Mutating a minibinder against the mercury resistance regulator MerR

The target was the bacterial mercuric resistance operon regulatory protein, a MerR family transcriptional regulator.

Target sequence: MAPLTSARGYSIGALSRATGVKVETIRYYERIGIMPEPGRTAGGNRQYTHEHLKRLSFIRRCRALGFPVAEIRALLSMVDSRDVTCGEVHAIVTHQLAEVRRRLADLARLEADLSAMAAQCAQGDVPACPIIDTLFDDDAPSLPA

Starting binder sequence: DSRKRYDELAFRFFMQADEAADNGRMSRRGKRAFLRYVRTTLRDAGGSDDDIDDFLEAIEEILA

The two are predicted to dock like this:
């Protein structure tokens, strides 16, 4: 009889639903080594732990912020080894903070443009759409790399 | 280091495919063009044909 108090693991489908990450993406993360391989049930099915859920959620947030895979690996390795120096973490965090600030500036610019367009559309002055004018302007700003 | 460049490119391509799968299906023509571009780009980054074939299988799975 299985222990009555033991937490059951997650199937790959349950892990997918809990995190919003596709099954195929979970498998890819295992293939490239940023998700550890799960244990198996007696029937041979993948069985994921709560630690897998936390790790996958972290990877998803890093992906959403545009972290290169090398930085994701570095952060995960530090967590896995528990052998983390403040200098190493500071360097990674500082670099990513700069990238986040750059993205925030880009989003603020987009928000301002969209707000201006919405205001014009709400007042019925729509014969020239500012976004369309901006898209056709030869001087459109370059996006950062 | 070509292997680091390969890994970063492959990860980025997979994330692009993952987003495309979320937003709707890519046309058959668009999918073929994307897969061709991925193969060429990863080969230029030093990927072996076997590694690239394995990677493209993963891309095709998420785009299916």
């Amino acid at each position: 009889m299985a222990p009555l108090t033991s937490a059951r693991g997650y199937s790959i489908g349950a892990l997918s639903r809990a995190t919003g990450v596709k099954v195929e993406t979970i498998r890819y993360y295992e293939r490239i080594g940023i998700m550890p391989e799960p244990g198996r049930t007696a029937g041979g099915n993948r069985q994921y732990t709560h630690e897998h859920l936390k790790r996958l959620s972290f990877i998803r947030r890093c992906r959403a912020l545009g972290f290169p895979v090398a930085e994701i690996r570095a952060l995960l390795s530090m967590v896995d080894s528990r052998d983390v120096t403040c200098g190493e973490v500071h360097a990674i965090v500082t670099h990513q903070l700069a990238e986040v600030r750059r993205r925030l500036a880009d989003l603020a610019r987009l928000e301002a443009d969209l707000s201006a367009m919405a205001a014009q559309c709400a007042q019925g002055d729509v014969p020239a759409c500012p976004i369309i004018d901006t898209l056709f302007d030869d001087d459109a700003p370059s996006l950062p790399a | 280091d070509s292997r680091k460049r390969y890994d970063e490119l492959a990860f980025r391509f997979f994330m692009q495919a993952d987003e495309a799968a979320d937003n709707g299906r890519m046309s058959r023509r668009g999918k073929r063009a994307f897969l061709r571009y991925v193969r060429t780009t990863l080969r230029d980054a030093g990927g072996s044909d076997d590694d690239i074939d394995d990677f493209l299988e993963a891309i095709e799975e998420i785009l299916a």

Every structure here, and every gain, loss or tie in binding, was computed rather than measured.

Mutant 1 combined F14Y and A58F. In the binder's first helix, F14 packed against target T25 and Y28; in its third, A58 only grazed target R31. Incorporating the pair was predicted to reduce affinity sharply, so the starting design remained the running best. No reliable complex emerged, leaving no contacts to explain the loss.

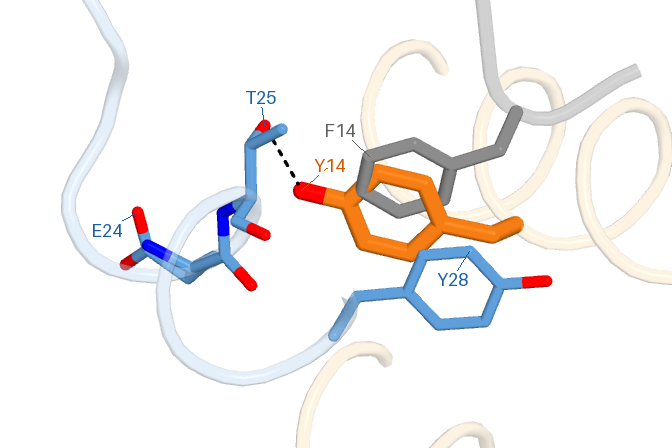
F14Y beside target E24, T25 and Y28, with the old side chain gray, the new one orange and target residues blue. Throughout, dashed lines are the polar contacts of just the one model drawn; only those that persist from model to model count as bonds in the text.

Mutant 2 paired F14Y with F11W, also in the first helix, where F11 lay against target I32, V69 and I72. With these, the binder appeared to bind far more tightly in the model and became the running best. W11 kept those partners and added target Y29, I34 and R63, while binder M15 lost Y29. Y14 retained its packing and hydrogen-bonded to the target's E24 backbone. The larger indole probably filled a mostly hydrophobic pocket better, though the tyrosine may have contributed.

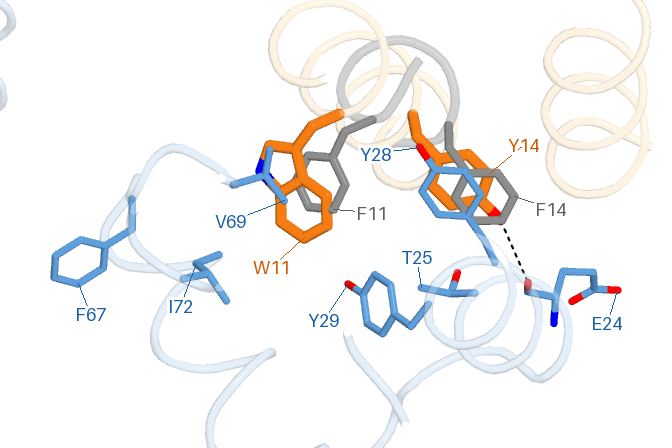
F11W and F14Y among target E24, T25, Y28, Y29, F67, V69 and I72.

Mutant 3 carried M15N and A58F. M15, in the first helix, rested on target R63, and A58 now touched target Y28. This variant's predicted hold was stronger, making it the running best. N15 added a hydrogen bond to R63, and F58 spread across target R27, Y28 and R31. Binder E61 gained packing on target E24, while Y14 lost its bond there. Either the new hydrogen bond or the broader packing could have helped. Both mutations from mutant 1 were now present, so their effect evidently depended on context.

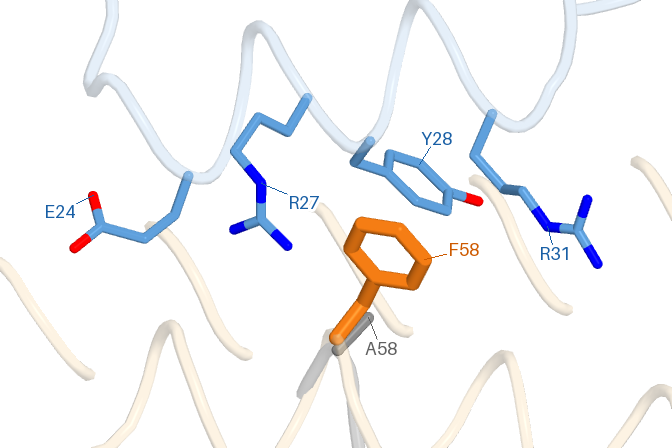
A58F with target E24, R27, Y28 and R31.

Mutant 4 introduced A10I and D22Q in the first helix. A10 skimmed target Y28, and D22 formed a salt bridge with target K22. My read of the prediction was a large loss in affinity, and mutant 3 stayed the running best. The binder found no dependable placement. Removing the charge may have hurt, as may putting a beta-branched residue in a helix.

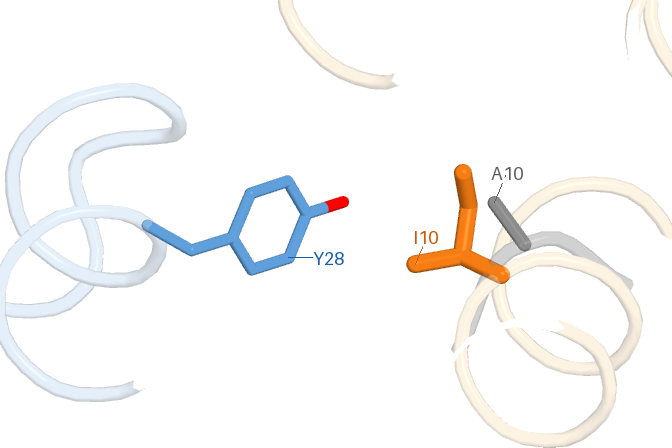
A10I next to target Y28.

Mutant 5 made F58M and E61V in the third helix. F58 covered target R27, Y28 and R31, while E61 packed on target E24 and paired with R27. Put simply, the binder was predicted to stick much less tightly. Its position was uncertain, but losing an aromatic face and a salt bridge together could have undone this helix's grip.

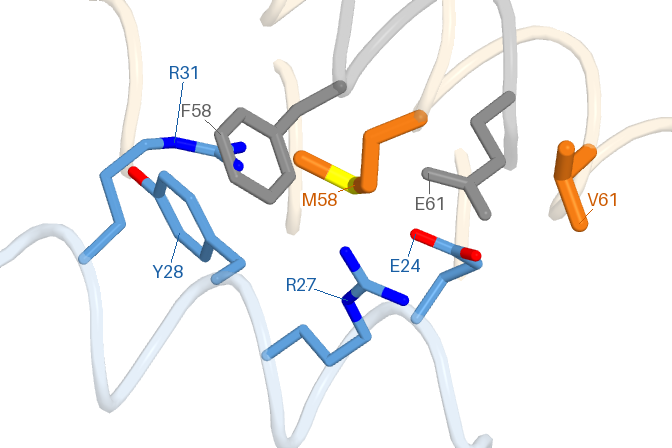
F58M and E61V facing target E24, R27, Y28 and R31.

Mutant 6 combined W11M and E61F. W11 filled its pocket and, in the running best, hydrogen-bonded to the target's F67 backbone; E61 paired with target R27. The computed effect on binding was strongly unfavorable, with no trustworthy complex. Methionine lacks the indole's breadth and its NH, and phenylalanine cannot form a salt bridge, so either could have been responsible.

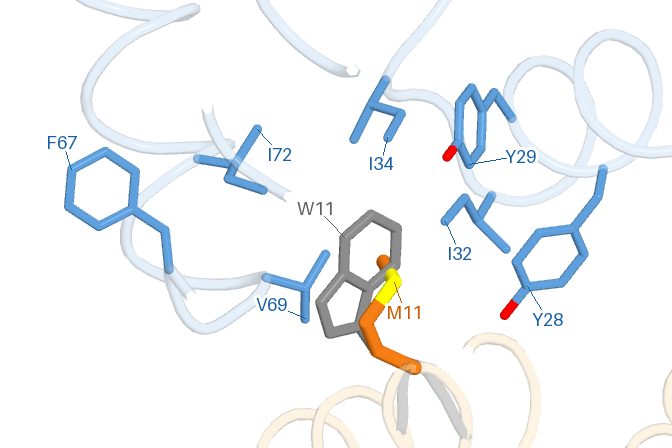
W11M, overlaid on the earlier design's pose, with target Y28, Y29, I32, I34, F67, V69 and I72.

Mutant 7 made two conservative mutations, R12K and E61D. R12, in the first helix, had no lasting target contact, whereas E61 met target E24 and R27. Incorporating them was predicted to leave affinity about the same, and neither was kept. K12 also stayed clear of the target. D61 gave up the E24 packing but held the R27 salt bridge, suggesting that charge mattered more than length here.

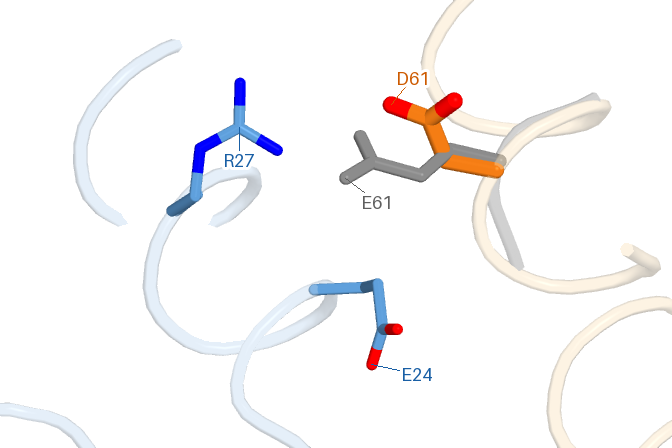
E61D near target E24 and R27.

Mutant 8 paired A10I with F55Y. A10 brushed target Y28, and F55 packed on that ring from the third helix. With these, the modelled binder appeared to bind far less tightly and had no well-defined placement. Two large losses now shared A10I, which cast suspicion on it, although the added hydroxyl at 55 could not be cleared.

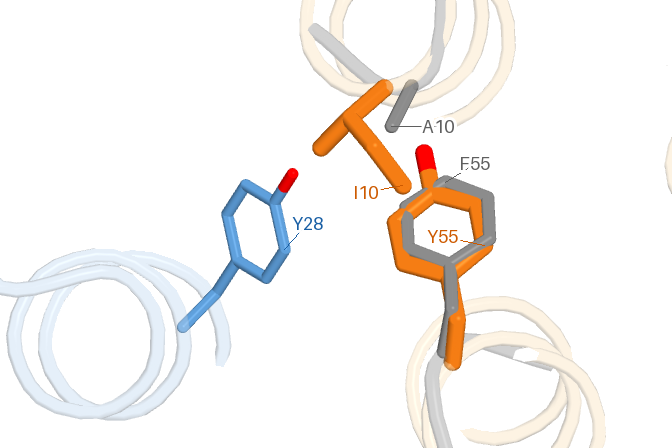
F55Y and A10I, overlaid on the earlier design's pose, around target Y28.

Mutant 9 carried A10S and F58W, replacing the alanine at the edge of target Y28 and the phenylalanine over target R27, Y28 and R31. The predicted hold was essentially unchanged, so mutant 3 remained the running best. S10 still hardly reached Y28, and W58 covered the same residues as F58. Binder D18 gained a backbone hydrogen bond with target K22, while Y14 lost one to target T25. The larger ring apparently found nothing more to grip.

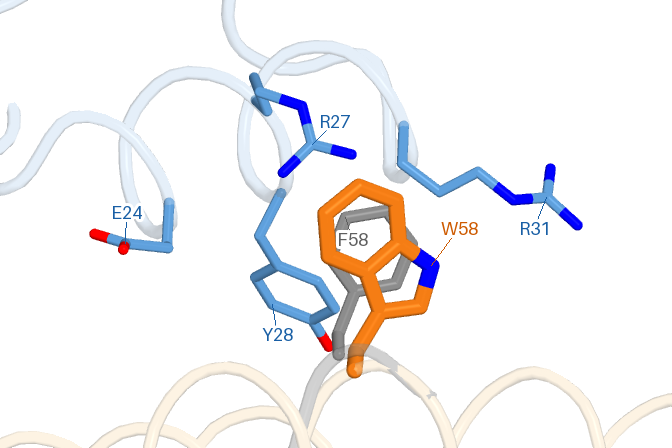
F58W against target E24, R27, Y28 and R31.

Mutant 10 introduced N15Y and E61A. N15 hydrogen-bonded to target R63, and E61 formed the salt bridge with target R27. I read the prediction as a steep loss in affinity. No credible complex was obtained, though replacing two arginine partners at once offered a plausible cause.

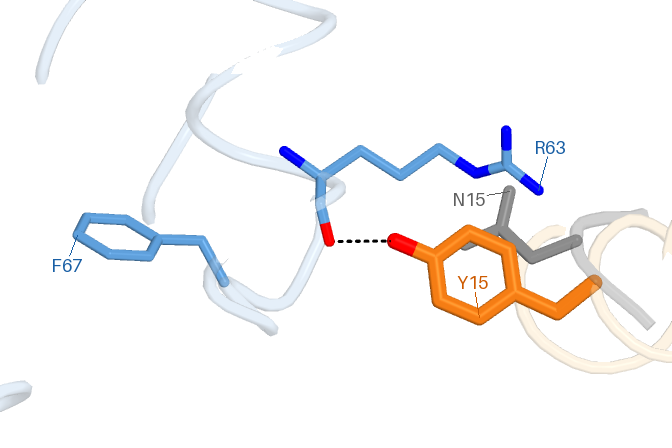
N15Y with target R63 and F67.

Mutant 11 combined N15F and I62A. N15 engaged target R63, while I62, late in the third helix, packed on target K22 and E24. In short, the binder was expected to stick less tightly. F15 lay against R63 without a hydrogen bond, and A62 made no lasting contact. Binder D18 also lost its hydrogen bond to target T25 and its packing on R63. Both sites probably paid a price.

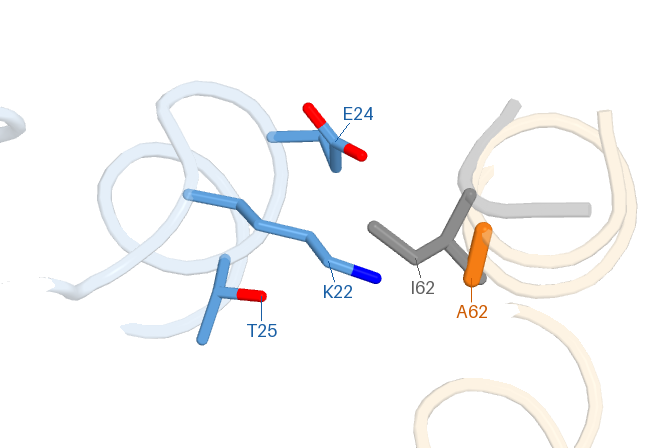
I62A near target K22, E24 and T25.

Mutant 12 made Y14G and N15Y. Y14 packed on target T25 and Y28 and hydrogen-bonded to T25's side chain and backbone; N15 bonded to target R63. The computed effect was very unfavorable. G14 merely grazed R63, Y15 packed on target R63 and A64, and binder F58 traded target R27 and R31 for E24. Scattered new hydrogen bonds did not compensate. Glycine probably both emptied the site and loosened the helix, though Y15 may have shared the blame.

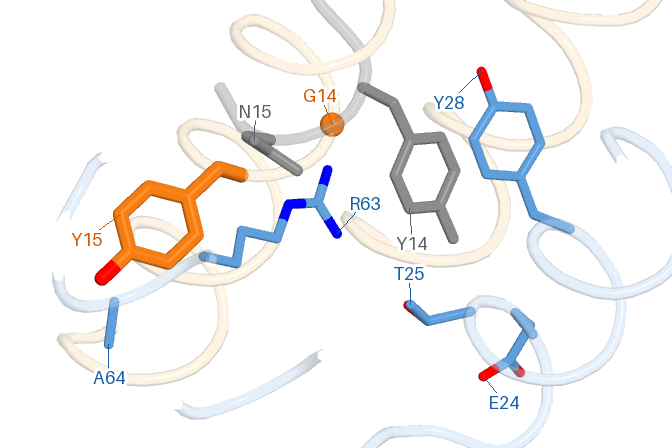
Y14G and N15Y with target E24, T25, Y28, R63 and A64.

Mutant 13 carried Y14V and F58S, replacing the ring on target T25 and Y28 and the ring on target R27, Y28 and R31. Incorporating them was predicted to reduce affinity greatly. V14 kept only Y28, and S58 offered just a hydrogen bond to R31. Some packing appeared elsewhere, but the salt bridges from binder D18 to target K22 and binder D54 to R31 disappeared. Small side chains seemed unable to replace the aromatic cover around Y28.

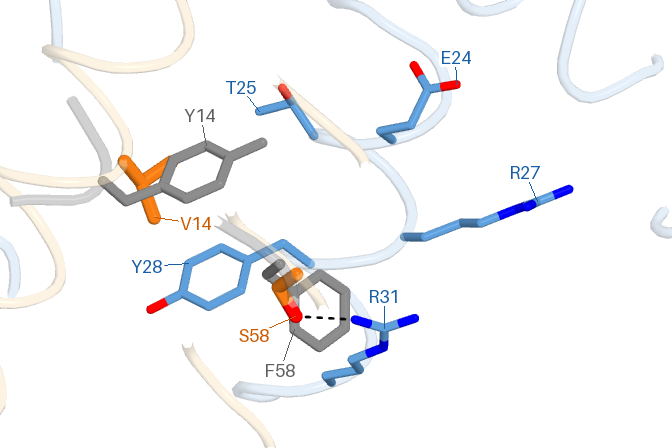
Y14V and F58S with target E24, T25, R27, Y28 and R31.

Mutant 14 paired D18E with I62E. From the first helix, D18 bridged target K22 and R63 and hydrogen-bonded to T25; I62 packed on target K22 and E24. With these, the binder appeared far weaker in the prediction. E18 kept T25 and R63 but only packed against K22. E62 took over that salt bridge, yet sat close to the negative E24. Repulsion there and a poorer fit of the longer acid at 18 were both plausible.

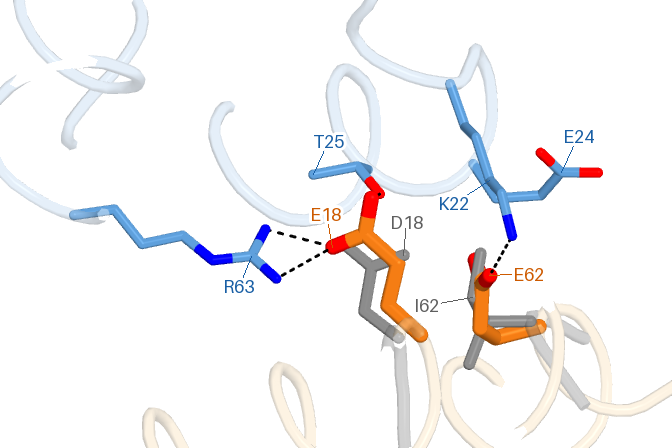
D18E and I62E among target K22, E24, T25 and R63.

Mutant 15 introduced D7S and D54E. D7, early in the first helix, scarcely reached target V69, and D54, in the third, formed a salt bridge with target R31. This variant's predicted hold was much weaker, with no reliable placement. The contacts did not explain so large a loss from such mild mutations.

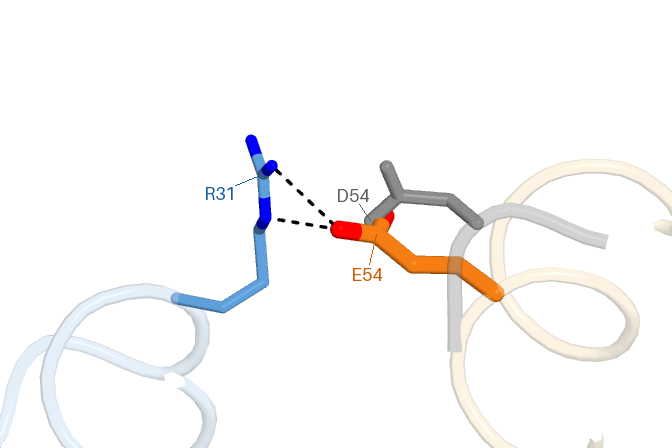
D54E beside target R31.

Mutant 16 combined A10E and I62L, at the fringe of target Y28 and against target K22 and E24, respectively. My reading of the model was no real difference, and neither was carried forward. E10 packed on and hydrogen-bonded to Y28, while L62 kept only K22 and binder D18 lost its bond to target T25. Gains and losses may have cancelled. Position 10 evidently had room for a longer side chain, so size alone would not explain any trouble with isoleucine.

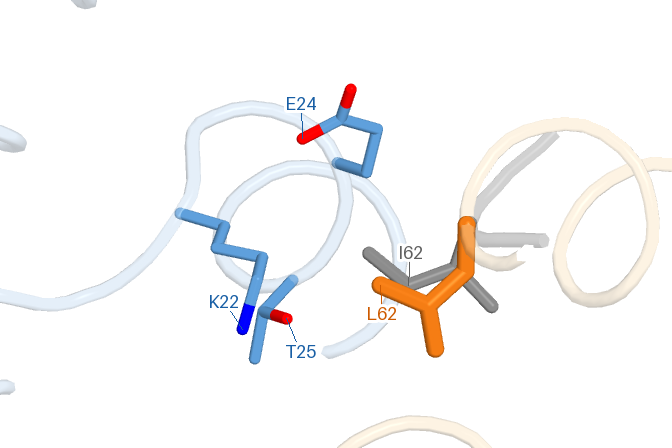
I62L with target K22, E24 and T25.

Mutant 17 made K4Y and D54M. K4, near the binder's N-terminus, had no regular target partner, and D54 paired with target R31. Simply put, the binder was predicted to stick about as before, leaving the running best in place. Y4 found no partner either, and M54 packed along R31. The salt bridge therefore seemed replaceable, making mutant 15 more puzzling still.

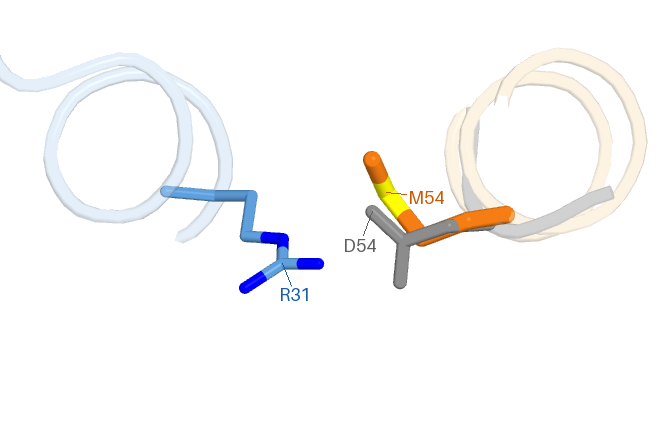
D54M against target R31.

Mutant 18 carried E8V and N15D. E8, in the first helix, packed on target P68 and V69 and hydrogen-bonded to the backbone of V69 and A70; N15 bonded to target R63. The computed effect was heavily unfavorable, and no convincing complex formed. Valine cannot make those side-chain hydrogen bonds, which probably capped the start of a target helix. Aspartate might have suited R63, but its effect could not be separated.

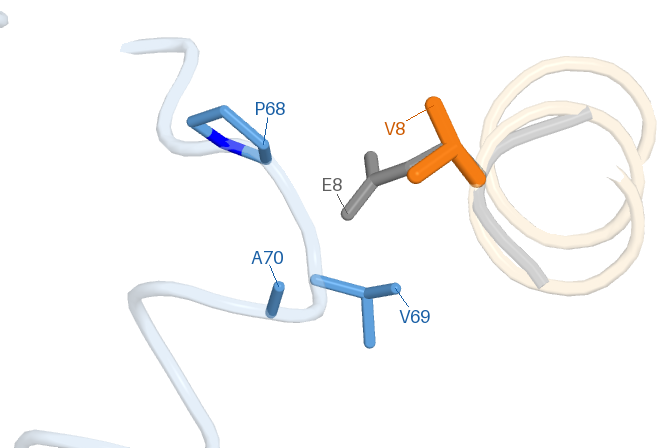
E8V, overlaid on the earlier design's pose, with target P68, V69 and A70.

Mutant 19 paired W11L with N15Q. W11 occupied the pocket lined by target Y29, I32, I34, V69 and I72, and N15 engaged target R63. Incorporating both was predicted to cut affinity severely, and the binder's placement was unresolved. Like methionine, leucine probably underfilled the pocket and could not bond to the target's F67 backbone, although glutamine's extra length may also have mattered.

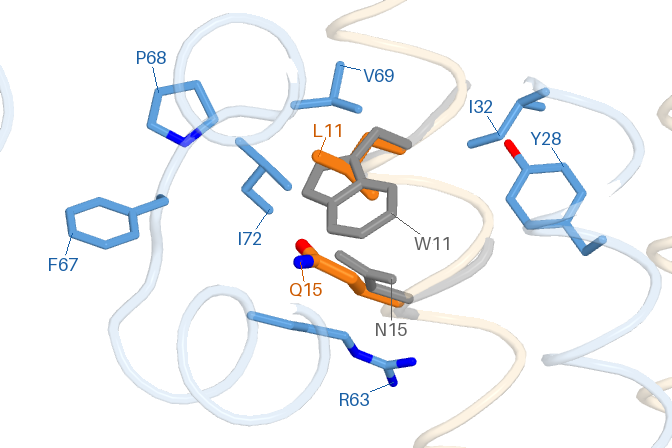
W11L and N15Q, overlaid on the earlier design's pose, with target Y28, I32, R63, F67, P68, V69 and I72.

The overall best was mutant 3, carrying F11W, F14Y, M15N and A58F. It had a confidently modelled interface and was predicted to bind far better than the starting design.

Final binder sequence: DSRKRYDELAWRFYNQADEAADNGRMSRRGKRAFLRYVRTTLRDAGGSDDDIDDFLEFIEEILA

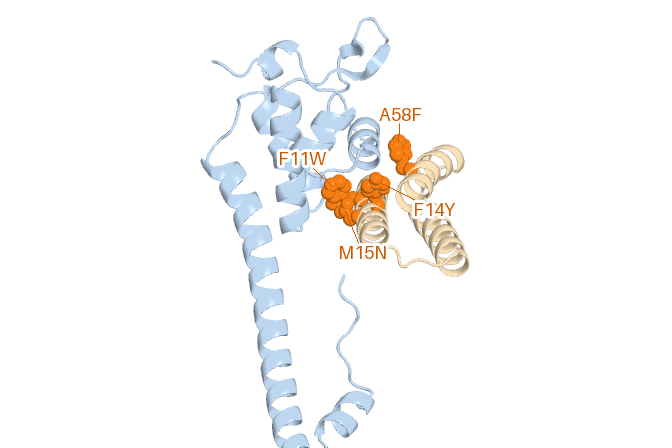
The whole final complex, with the target pale blue, the binder pale orange and side chains that differ from the start as orange spheres.

Mutations always came in pairs, so the preferences at individual positions were inferences. The predictions favored an aromatic core on the binder: tryptophan at 11 in the pocket around target I32, V69 and I72, tyrosine at 14 on target T25 and Y28, and phenylalanine or tryptophan at 58 across target R27, Y28 and R31, with binder F55 also on Y28. Around that core they favored E8 at the target's V69 and A70 backbone, N15 at target R63, D18 between target K22 and R63, D22 near K22, and either acid at 61 for target R27. Binder position 62 suited isoleucine or leucine, and 54 accepted aspartate or methionine. The predictions argued against nonaromatic residues at 11, 14 or 58, aromatics at 15, isoleucine at 10, losing the acid at 8 or 61, and placing an acid at 62 beside target E24.